User: The target is aldehyde dehydrogenase from Phycisphaerales.

Target sequence: MSASSAKANLMDAHKKLRLAWERARSSWSDENAALFQREVIDPLEGRINAAIKGVDHVVELMRRVRQECGDDGG

Starting nanobody, numbered sequentially along the chain: QVQLVESGGGLVQAGDSLRLSCAASGLTDSDYIMGWFRQAPGREREFVASIIWSIGSTYGTDSVKGRFAISRDNAKNTMYLQMNSLKPEDTAVYYCAALSLSPRPSGAGYWGQGTQVTVSS

In silico complex, binder last:
Amino acid sequence: MSASSAKANLMDAHKKLRLAWERARSSWSDENAALFQREVIDPLEGRINAAIKGVDHVVELMRRVRQECGDDGG
Amino acid sequence: QVQLVESGGGLVQAGDSLRLSCAASGLTDSDYIMGWFRQAPGREREFVASIIWSIGSTYGTDSVKGRFAISRDNAKNTMYLQMNSLKPEDTAVYYCAALSLSPRPSGAGYWGQGTQVTVSS
């Protein structure tokens, strides 16, 4: 799986999560819904965003390594 | 028609272990986040642990880290909560919950009926 595909999959997962949660909240608005948002949804979104940033970091590291090697091989 | 049925609760001594099960029916794909919540008498329901069903990624609240472990059996559509080193403070009704990430006509959130765990000192 390429880094570009991994990032796209993570962004798609985040969009699906937001849409699913919006649907749930349209008919679920009590204390349990607030609890689920705070303790499950929000932390999960945070972890997805952190993973996306991690992919970006790996991609940048690989670009720098390839630049260094490519310059030598000319 | 998603149904969640908890089992495995009971009366145990402090320091004991117990494993809860949540059998899910009507889950025909892997597009769920499932979790355990608990509610002690006179307190608000609180989060314990969750799992992203499709990939098995787990998350647990700090107060139970190192003592409780959430897991799954894909073949049986069953989620587990392994509870070790139980304390009287863990006494509560434990609820299984699921959030469907797929579109459904009747909403996305499902809850079980709960199973009682009582830890005596």
């Amino acid at each position: 799986m390429s880094a570009s595909s991994a990032k796209a999959n993570l962004m798609d997962a985040h969009k699906k999560l937001r849409l699913a949660w919006e649907r749930a909240r349209s008919s679920w608005s009590d204390e349990n819904a607030a609890l689920f948002q705070r303790e499950v949804i929000d932390p999960l979104e945070g972890r997805i965003n952190a993973a996306i940033k991690g992919v970006d970091h790996v991609v940048e590291l690989m670009r720098r390594v390839r630049q260094e090697c490519g310059d030598d091989g000319g | 028609q998603v149904q969640l049925v908890e089992s495995g609760g009971g009366l145990v001594q402090a320091g004991d272990s117990l494993r809860l099960s949540c059998a899910a029916s009507g889950l025909t794909d892997s597009d769920y986040i499932m979790g355990w919540f608990r509610q002690a008498p006179g307190r608000e329901r609180e989060f314990v642990a969750s799992i992203i069903w499709s990939i098995g990624s787990t998350y647990g609240t700090d107060s139970v880290k190192g003592r409780f472990a959430i897991s799954r059996d894909n073949a049986k559509n069953t989620m587990y909560l392994q509870m070790n080193s139980l304390k009287p403070e863990d006494t509560a009704v434990y609820y299984c919950a699921a959030l469907s990430l797929s579109p459904r006509p009747s909403g996305a959130g499902y809850w079980g009926q709960g199973t009682q765990v009582t830890v005596s000192s």

Expert: Every structure and outcome here is a model's prediction, not an experimental result.

User: I only have budget for variants that improve binding. Does Gly107Ser in the nanobody's CDR3 qualify?

Expert: It doesn't; predicted binding is flat. Serine adds a hydroxyl and restricts the backbone, but neither version has a reliable position on the target, so contacts cannot be compared. The starting design remains the current lead.

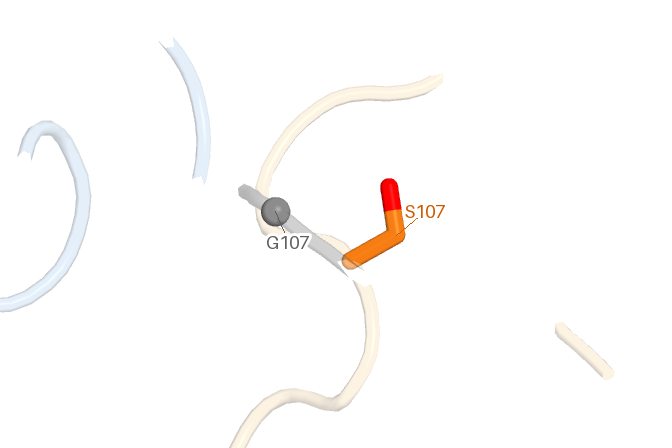
Gly107Ser is overlaid with the old residue in gray and the new in orange, with no target residue (otherwise blue) close enough to draw. These views use one predicted model apiece and draw its polar contacts as dashes; only those that persist from model to model count as bonds in the text.

User: Assess whether Ile33Leu, Tyr59Phe and Leu99Ile together damage binding.

Expert: They do; predicted binding suffers. These substitutions, one per CDR, rebranch two aliphatic side chains and remove a hydroxyl. Without a dependable pose, the cause stays unclear.

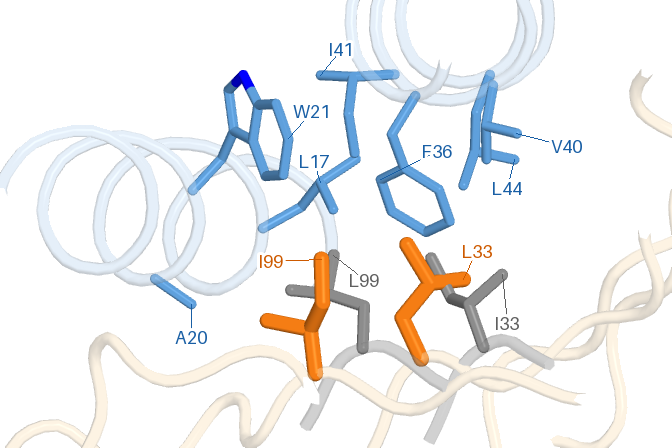
Leu99Ile and Ile33Leu appear with target Trp21, Phe36 and Leu44.

User: Is it correct that combining Ile33Tyr, Leu101Met and Pro103Ile outperforms the current lead?

Expert: Incorrect; it is predicted to underperform. CDR1 gains an aromatic ring, while CDR3 gains a flexible methionine and loses a rigid proline. No single substitution can be blamed.

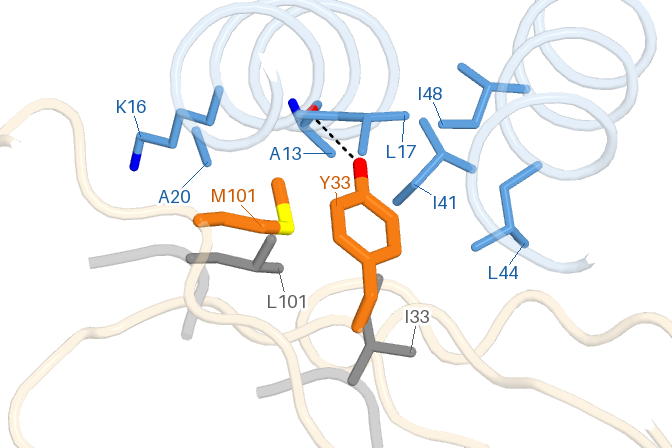
Ile33Tyr and Leu101Met appear with target Leu17, Ala20 and Leu44.

User: Does Leu99Arg qualify for my budget?

Expert: It doesn't; computed binding goes down. A hydrophobic CDR3 side chain becomes charged and may be costly to bury, though the pose is too uncertain to confirm that.

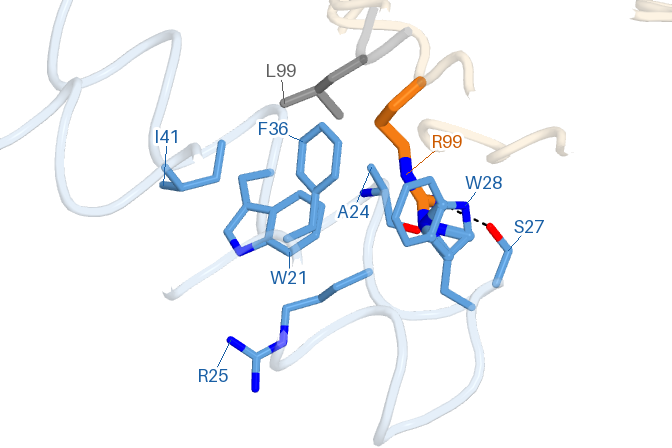
Leu99Arg is shown with target Trp21, Trp28 and Phe36.

User: Does Gly109Asp damage binding?

Expert: It does; modelled binding suffers. Aspartate adds negative charge and reduces CDR3's backbone freedom. Either could matter, but no trustworthy contacts settle it.

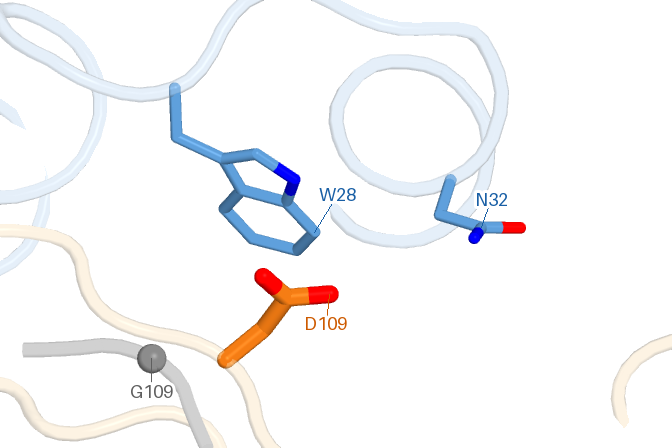
Gly109Asp is shown with target Trp28 and Asn32.

User: Is it correct that Leu99Asn beats the current lead?

Expert: Incorrect; it underperforms in the prediction. Asparagine is roughly leucine's size but polar, suggesting that hydrophobic character matters here.

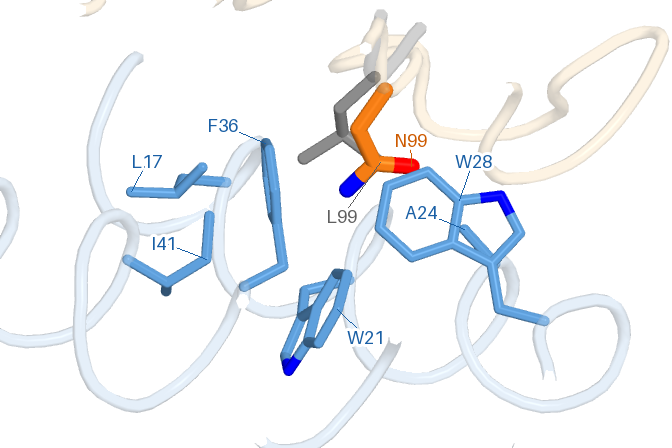
Leu99Asn appears with target Leu17, Trp21 and Phe36.

User: Does Tyr59Phe alone earn a place in the budget?

Expert: It doesn't; expected binding is flat. The pose remains unresolved, but this CDR2 hydroxyl seems dispensable.

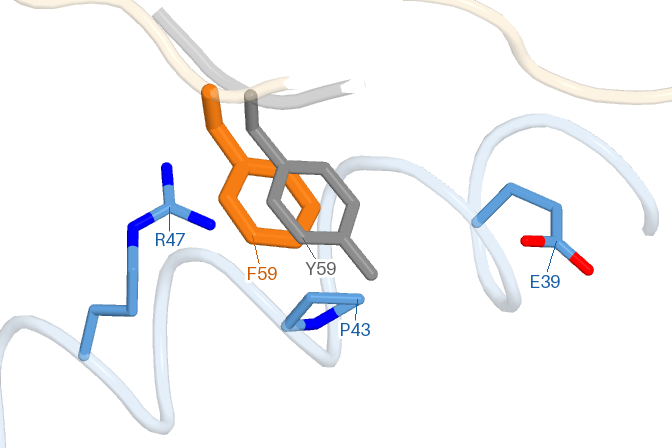
Tyr59Phe is drawn with target Glu39, Pro43 and Arg47.

User: Assess whether Leu99Tyr harms binding.

Expert: It does; predicted binding suffers. A rigid ring with a polar tip may fit less well than leucine, an inference from chemistry alone.

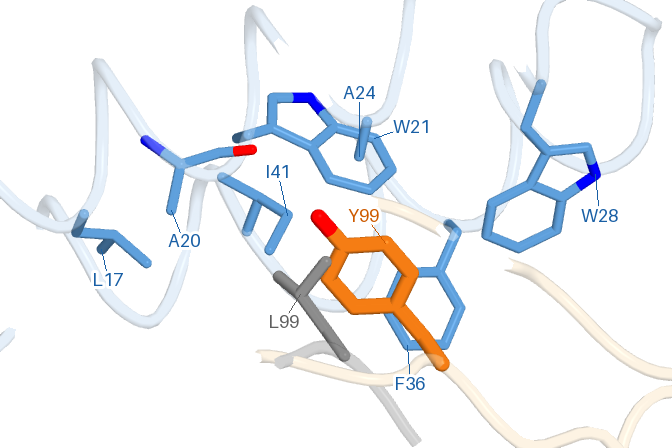
Leu99Tyr is drawn with target Trp21, Trp28 and Phe36.

User: Is it correct that Leu99Phe, Ser102Thr and Arg104Ser together outperform the current lead?

Expert: Incorrect; computed binding is weaker. CDR3 gains a ring and a methyl group and loses a positive charge, and their effects cannot be separated.

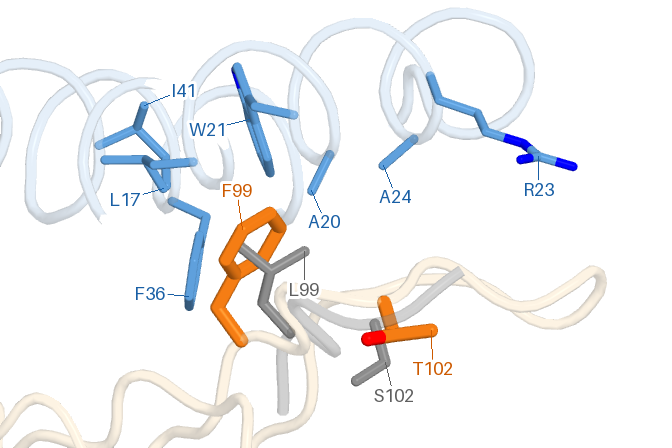
Leu99Phe and Ser102Thr appear with target Trp21, Arg23 and Phe36.

User: Does Pro103Gln qualify as an improvement?

Expert: It doesn't; predicted binding goes down. Glutamine may loosen CDR3 without offering anything in return, but there are no reliable contacts to check.

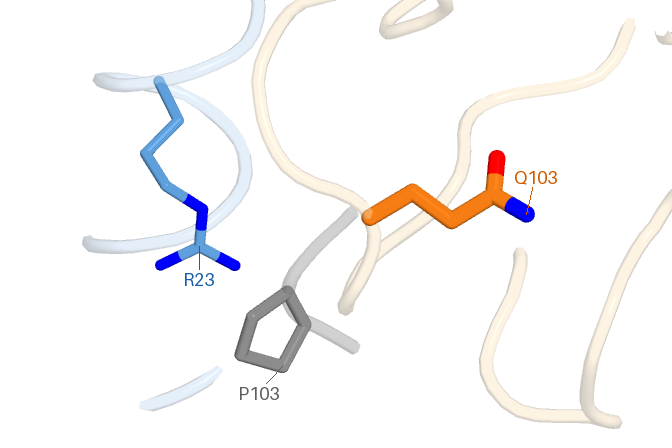
Pro103Gln is shown with target Arg23.

User: Assess whether Leu99Val damages binding.

Expert: It doesn't; modelled binding is stable. Since arginine, asparagine and tyrosine each fare worse, this position seems to prefer a compact aliphatic side chain. With no gain from valine, leucine stays.

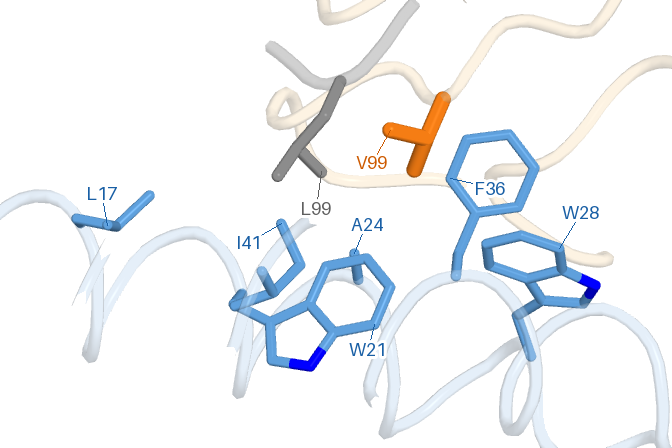
Leu99Val appears with target Trp21, Ala24 and Phe36.

User: Is it correct that Leu101Glu outperforms the current lead?

Expert: Incorrect; it is expected to bind less well. Placement is still uncertain, but a carboxylate may be poorly suited to replace this hydrophobic CDR3 side chain.

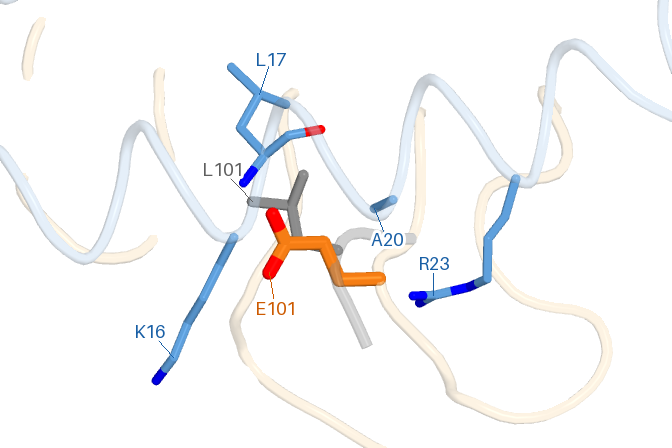
Leu101Glu appears with target Lys16, Leu17 and Arg23.

User: Is Ile33Arg worth my budget?

Expert: It isn't; computed binding goes down. A long, charged side chain may suit this CDR1 position less than compact isoleucine, although no settled pose shows why.

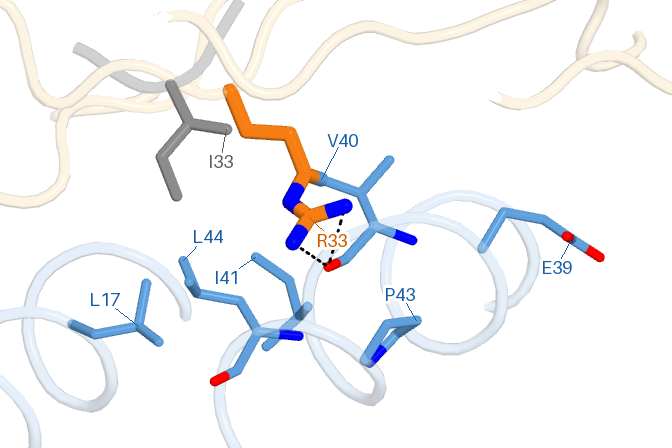
Ile33Arg is drawn with target Glu39, Val40 and Leu44.

User: Does Ser50Tyr hurt binding?

Expert: It doesn't; predicted binding is stable. CDR2 seems to tolerate the much larger side chain without benefit, and the pose stays undefined. The starting design is still the current lead.

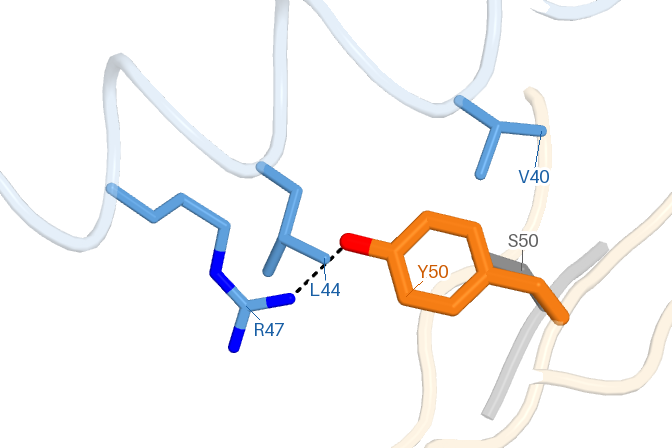
Ser50Tyr is drawn with target Val40, Leu44 and Arg47.

User: Is it correct that Ala108Asn outperforms the current lead?

Expert: Correct; it is predicted to bind better and becomes the current lead. With alanine, the nanobody has no reliable placement. Now it has one, with Asn108 in CDR3 resting against Ala24 on a target helix. The longer side chain may help seat the loop, though that contact alone may not explain the change.

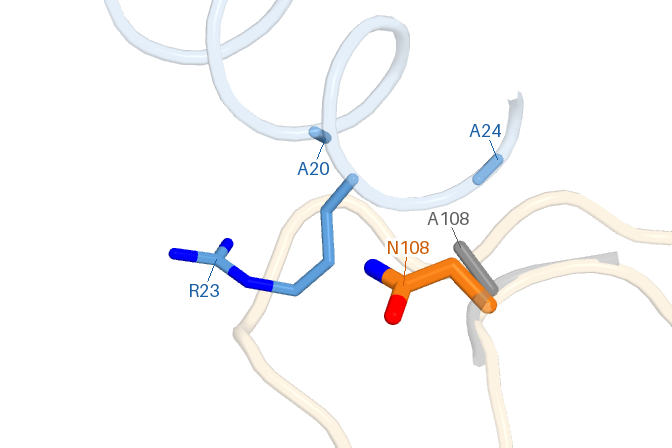
Ala108Asn is shown with target Ala20, Arg23 and Ala24.

User: Does adding Tyr59Trp qualify for the budget?

Expert: It qualifies; predicted binding goes up. In CDR2, Tyr59 lies against target Pro43 and Arg47, whereas Trp59 packs against target Val40 and hydrogen-bonds to the backbone of target Glu39. Indole offers both a broad hydrophobic face and an NH donor, which plausibly suits this patch and could explain why phenylalanine brings no similar gain.

The nanobody's Asn108 also gains packing against target Ala20 and a hydrogen bond to target Arg23, so some benefit may be indirect. The current lead now carries Tyr59Trp and Ala108Asn.

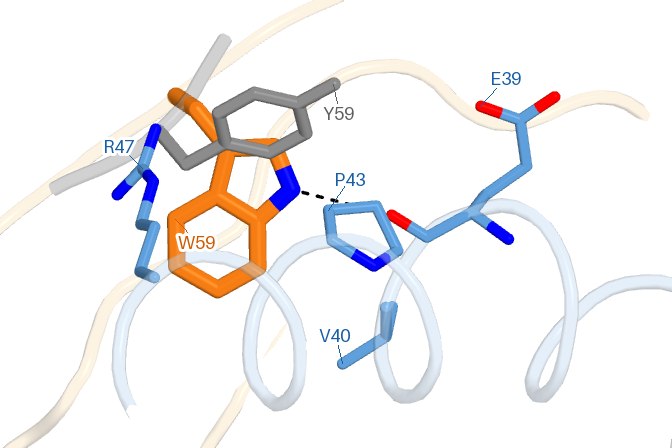
Tyr59Trp appears with target Glu39, Val40, Pro43 and Arg47.

User: Assess whether adding Ile55Thr, Pro103Trp and Arg104Leu damages binding.

Expert: It doesn't; modelled binding improves, and all three join the current lead. Position 55 in CDR2 makes no persistent target contact as isoleucine or threonine. In CDR3, Pro103 also has none, but Trp103 lies against target Arg23, while the nanobody's Asn108 loses its packing on that arginine. Position 104 keeps its backbone hydrogen bond to the same residue.

An aromatic face pairs well with arginine, and replacing the nanobody's Arg104 may ease repulsion between positive charges. Both explanations are inferences, as no variant isolates any of these substitutions.

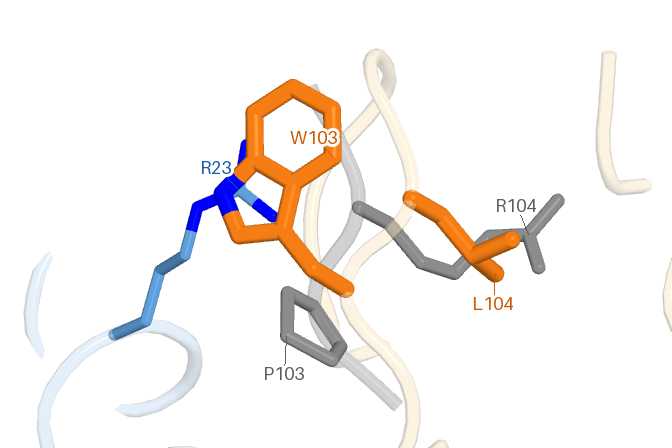
Arg104Leu and Pro103Trp are shown with target Arg23.

User: Which design is best overall, and what does this target want from a binder?

Expert: The best carries Ile55Thr, Tyr59Trp, Pro103Trp, Arg104Leu and Ala108Asn. It is predicted to bind far better than the start, with moderate confidence in its interface.

Final sequence: QVQLVESGGGLVQAGDSLRLSCAASGLTDSDYIMGWFRQAPGREREFVASIIWSTGSTWGTDSVKGRFAISRDNAKNTMYLQMNSLKPEDTAVYYCAALSLSWLPSGNGYWGQGTQVTVSS

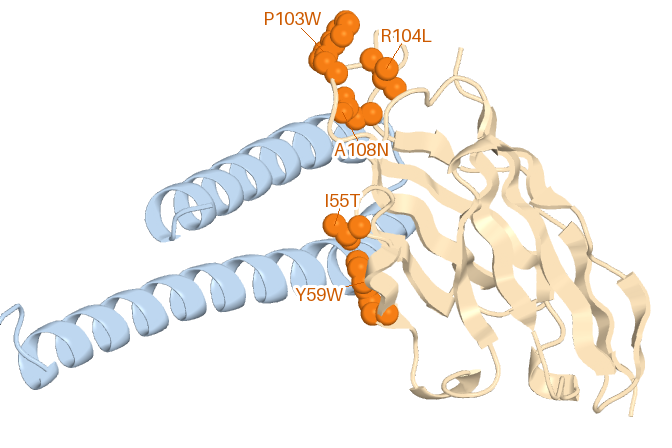
The whole complex shows the target in pale blue and the nanobody in pale orange, with substituted side chains as orange spheres.

The predictions favor hydrophobic coverage of the target's helices. The nanobody's Leu99 meets target Ala20, Trp21 and Phe36, its Leu101 meets target Leu17, and its Ile33 and Ile52 meet target Leu44. The framework extends this surface: Phe37 and Arg45 touch target Leu35, Phe47 touches target Glu39 and Val40, and Trp111 touches target Trp28 and Asn32.

They also favor aromatic packing and hydrogen bonds around two target arginines. Arg23 is engaged by the nanobody's Trp103, its Asn108 and the backbone at 104 and 105. Arg47 hydrogen-bonds to the nanobody's Ser57 and Thr58 backbone and, in this design, also touches its Trp59, which keeps its bond to target Glu39.

For the binder, the predictions thus favor aliphatic side chains at 33, 99 and 101, tryptophan at 59, asparagine at 108, and Trp103 in combination with Thr55 and Leu104. They disfavor arginine at 33, charged, polar or bulky aromatic residues at 99, acidic residues at 101 or 109, and glutamine at 103.